Researcher: The target is a YdhG-like domain-containing protein from Alteromonadales: MAIEHSELMAELSSLNCRTNFTIKKITEYMLPELKEPIYLHGADKDCQLVIRPAYEVFLADLSELEGVKHKEGYFHNNEMTRFPKRVQKSLNGIHYGLAFKFSDKEAVKRFINRLISIINGG

The starting nanobody is: EVQLVESGGGVVQPGRSLRLSCAASGFKNSNSNSHWVRQAPGKGLEWIGNIDFDGETFYNPSLKSLVTISRDDSTNTLYLQMNSLRAEDTAIYYCARVDYRLSPDGDGRLYWGKGTLVTVSS

Modeller: All structures and binding effects here are predictions from modelled interfaces, not measurements.

Researcher: What does the first step, S103Q/D105W/D107T in the binder's CDR3, do?

Modeller: Predicted binding is reduced. Originally, Asp107 rests against target Glu72 and hydrogen-bonds to the Gly73 backbone, while binder Ser103 and Asp105 make little contact. The variant cannot be placed reliably, and no single substitution can be blamed.

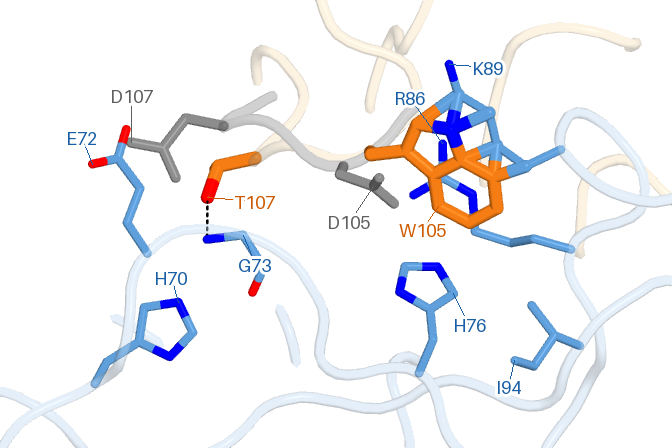
D105W and D107T near target Glu72, Gly73 and Arg86, with old side chains gray, new ones orange and target residues blue. Here and below, any dashes link polar atoms that lie close in one sampled model; the discussion ignores those that don't recur across predictions.

Researcher: What about N33S/F53Y/D105E?

Modeller: Predicted affinity decreases, so the starting design remains the incumbent. Its Asn33, in CDR1, hydrogen-bonds to target Glu56, and its Phe53, in CDR2, leans on target Arg86. Either contact might suffer, but the new arrangement is uncertain.

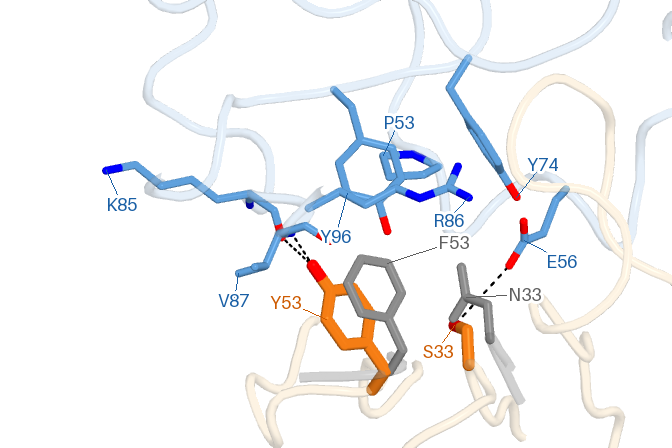
F53Y and N33S with target Glu56, Tyr74 and Arg86.

Researcher: And F53P alone?

Modeller: It is computed to be unfavorable. Proline removes the aromatic ring beside target Arg86 and constrains the loop backbone. Either could matter, though no dependable pose shows which.

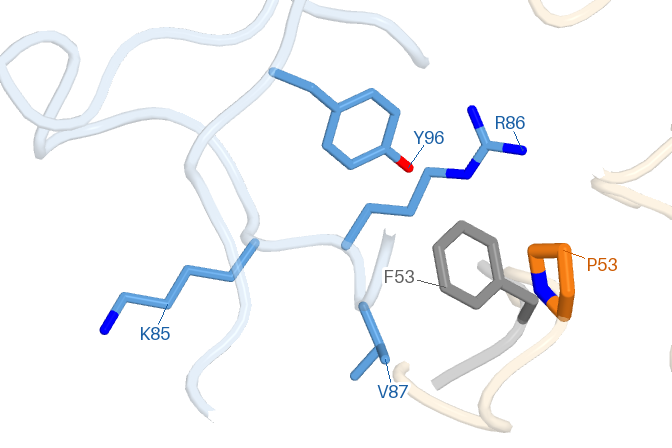
F53P with target Lys85, Arg86 and Tyr96.

Researcher: How does D107L fare?

Modeller: The variant is less likely to bind, by the model. Leucine's side chain cannot reproduce aspartate's hydrogen bond to target Gly73, and may be too greasy beside target Glu72. That is inference, since its placement is unresolved.

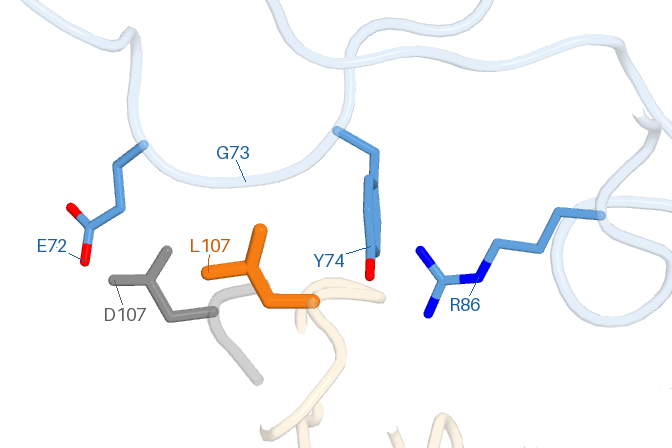
D107L with target Glu72, Gly73 and Tyr74.

Researcher: What happens with F53V?

Modeller: Predicted affinity decreases. Valine is hydrophobic but shorter than phenylalanine, so in this background it may lose the contact with target Arg86 without compensation. The model settles on no clear pose.

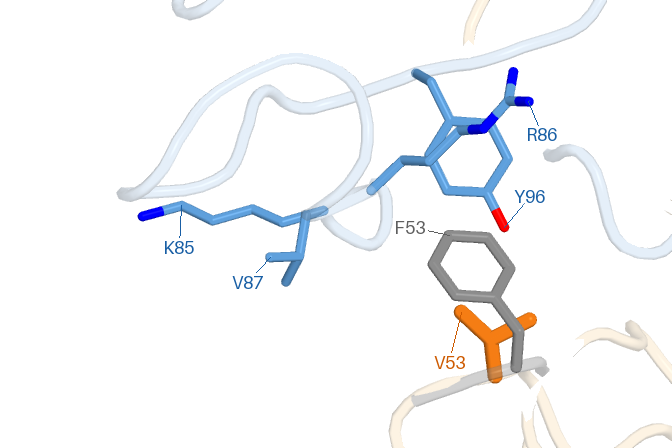
F53V with target Arg86, Val87 and Tyr96.

Researcher: And F58V/V98L/P104E?

Modeller: Predicted binding is reduced. In the incumbent, Phe58 of CDR2 meets target Pro84, while in CDR3 Val98 touches target Glu56 and the Pro104 backbone hydrogen-bonds to target Arg86. The variant's contacts are uncertain, leaving the cause open.

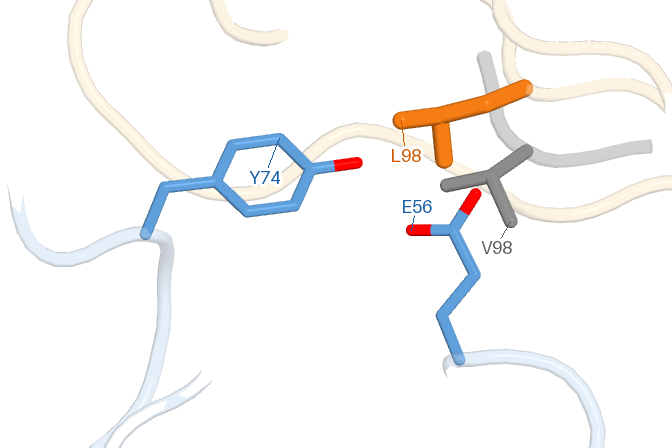
V98L with target Glu56 and Tyr74.

Researcher: What does D52H/F53L/L110P do?

Modeller: The combination is computed to be unfavorable, with no trustworthy pose. Binder Asp52 only grazes the target, but Phe53 and Leu110 cover target Arg86 and Val57, respectively. Trimming those side chains, or kinking CDR3 with proline, could be costly.

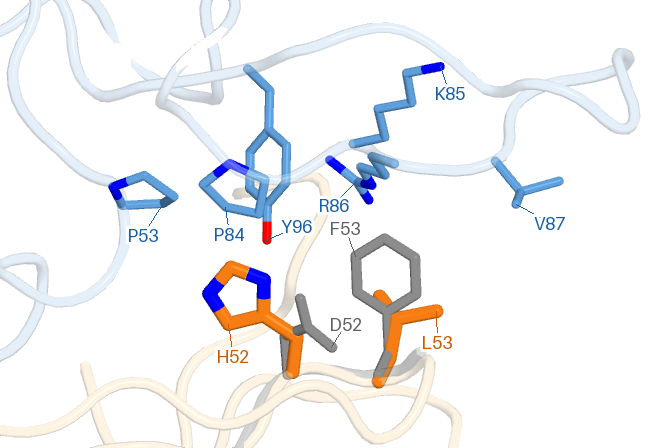
D52H and F53L, laid onto the earlier design's pose, with target Pro84, Lys85 and Arg86.

Researcher: How about N33L/D52M/Y100H?

Modeller: By the model, binding is less likely. Binder Asn33 and Tyr100 both hydrogen-bond to target Glu56, and Tyr100 also bonds to target Tyr74. Nonpolar leucine and shorter histidine may disrupt this network, though the new contacts cannot be assigned.

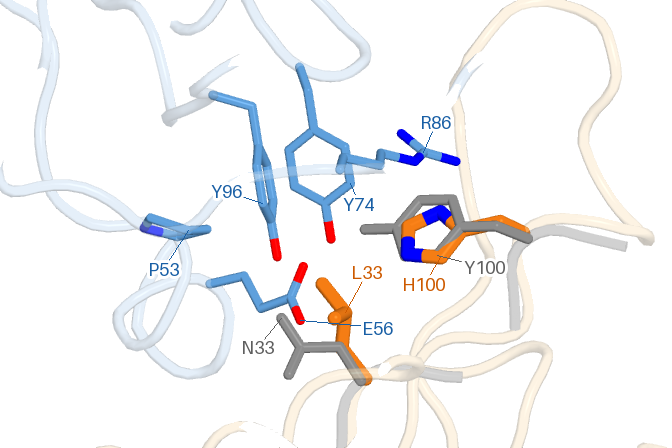
Y100H and N33L, laid onto the earlier design's pose, with target Glu56 and Tyr74.

Researcher: And N33D by itself?

Modeller: Predicted affinity decreases, and the starting design is still the incumbent. Aspartate replaces a hydrogen-bond donor with a negative charge beside target Glu56. Repulsion is plausible, although the pose is unresolved.

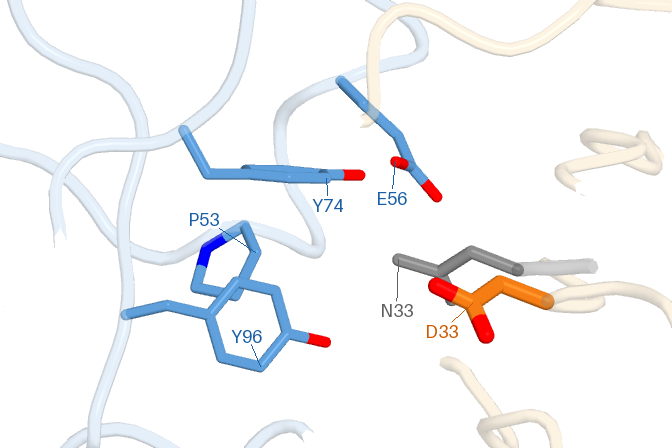
N33D with target Pro53 and Glu56.

Researcher: What about V98T?

Modeller: Predicted binding is greatly improved, and this variant becomes the incumbent. Valine presses against target Glu56, whereas threonine only brushes it and target Tyr74. Threonine has a similar shape but carries a hydroxyl, which may better suit a neighboring carboxylate. These light contacts do not explain so large a gain.

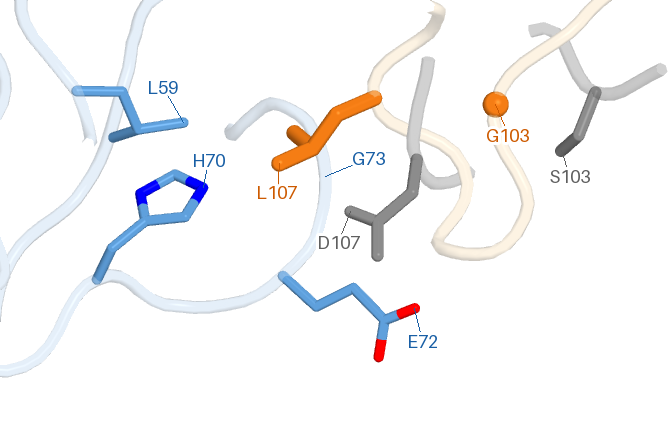
D107L and S103G with target Glu72 and Gly73.

Researcher: And F58G/S103G/D107L, the step that directly precedes V98T and is made on the starting design?

Modeller: Against the starting design, it is computed to be unfavorable and is not carried forward. It removes the ring touching target Pro84 and the hydrogen bond to target Gly73, and yields no reliable pose. D107L is unfavorable alone, so the glycines' effect is unknown. The change retained from these two steps is V98T.

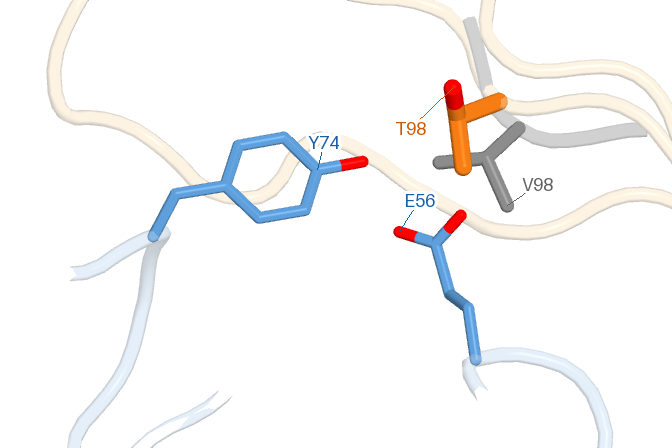
V98T with target Glu56 and Tyr74.

Researcher: With Thr98 in place, what does F58L/P104T/D107R do?

Modeller: Predicted binding is essentially unchanged, so the incumbent stays. Its Asp107 now lies near the like-charged target Glu56, whereas arginine forms a salt bridge with target Glu72. However, Thr104 loses the backbone hydrogen bond to target Arg86, and Leu58 only skims target Arg52, where binder Phe58 now rests. Gains and losses may cancel.

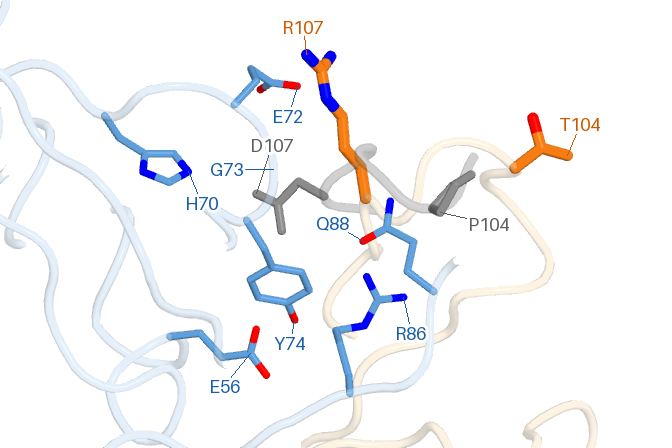
D107R and P104T with target Glu56, Glu72 and Arg86.

Researcher: And F58L/D105E/D107R?

Modeller: Predicted affinity stays about level, and the substitutions are not kept. Leu58 preserves the contact with target Arg52, while Glu105 loses aspartate's glancing contacts. Arg107 removes the like-charge pairing and still touches target Gly73, but forms no salt bridge here.

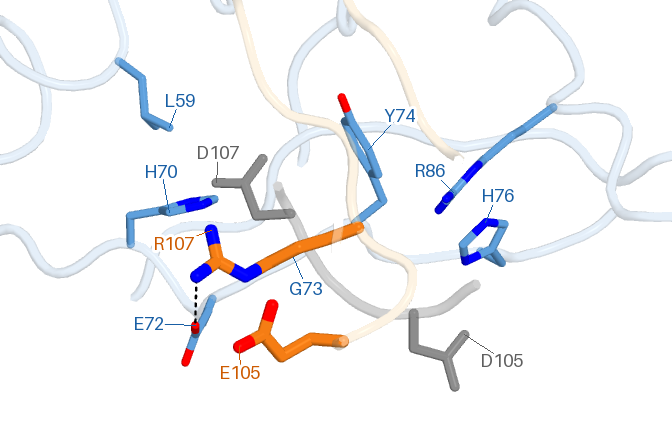
D107R and D105E with target Glu72, Gly73 and His76.

Researcher: How does H35Y/D52A/P104D fare?

Modeller: It is far less likely to bind, by the model. The incumbent's His35, in CDR1, nestles against target Ala54, Glu56 and Val57 and hydrogen-bonds to Glu56. Its Asp52 touches target Pro84, and its Pro104 backbone bonds to target Arg86. Tyrosine may be too bulky for histidine's site, but with three substitutions and no credible pose, that is conjecture.

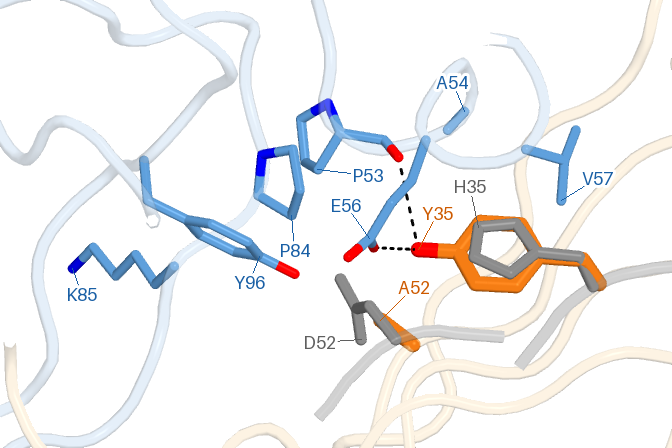
H35Y and D52A with target Ala54, Glu56, Val57 and Pro84.

Researcher: What happens with F53V/G106Y/D107R?

Modeller: Predicted affinity increases sharply, making this the incumbent. Where Gly106 hardly meets the target, tyrosine lies against target His76 and Gln88, and its backbone hydrogen-bonds to Arg86. Binder Arg107 trades the like-charge pairing for a salt bridge with target Glu72. Val53 gives up phenylalanine's contacts with target Tyr74, Arg86 and Tyr96 and meets Pro84 instead. Since F53V is unfavorable in the starting design and the other D107R combinations are neutral, Tyr106 is a tempting explanation, but no variant isolates it.

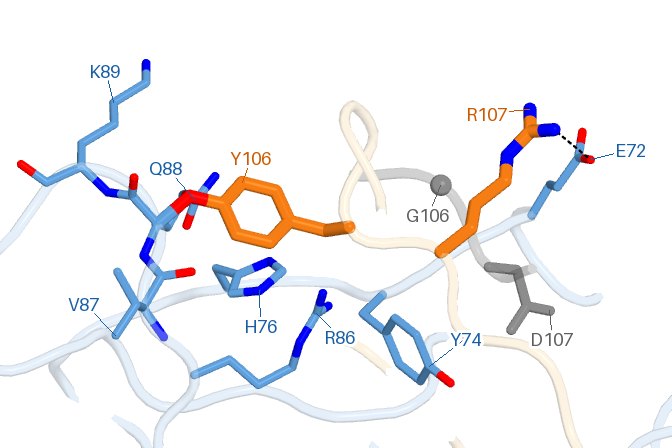
D107R and G106Y with target Glu72, His76, Arg86 and Gln88.

Researcher: Which design is best overall?

Modeller: The one carrying F53V/V98T/G106Y/D107R, with predicted binding greatly improved over the start: EVQLVESGGGVVQPGRSLRLSCAASGFKNSNSNSHWVRQAPGKGLEWIGNIDVDGETFYNPSLKSLVTISRDDSTNTLYLQMNSLRAEDTAIYYCARTDYRLSPDYRGRLYWGKGTLVTVSS

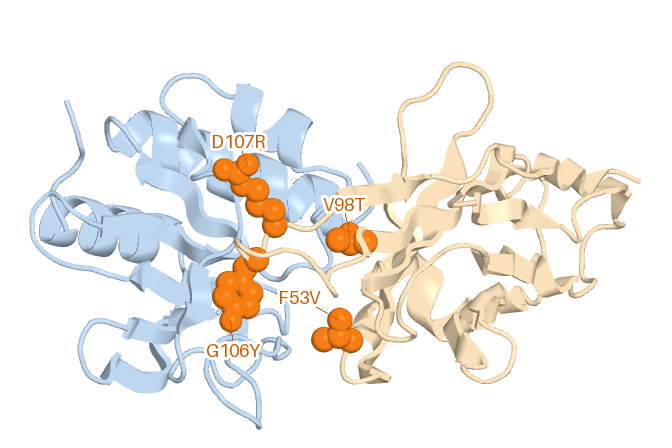
The whole final complex, with the target pale blue, the binder pale orange and side chains that differ from the start as orange spheres.

Researcher: What does this target want from a binder?

Modeller: The predictions favor hydrophobic cover for target Ala54, Tyr55, Val57 and Phe58, supplied by binder Leu45, Trp47, Leu110 and Trp112. Binder Asn33, His35 and Trp47 add hydrogen bonds to the nearby target backbone. In CDR3, they favor a small polar threonine at 98, which in the final design hydrogen-bonds to target Glu56, and retain Tyr100 against target Tyr74, Arg86 and Tyr96. The binder's aromatic Tyr106, positive Arg107 and compact Val53 are supported as a set.

The predictions discourage an acid at binder position 33, leucine at 107, and proline or valine at 53 as a lone substitution. Enlarging His35 also looks risky, though that evidence comes only from a combination.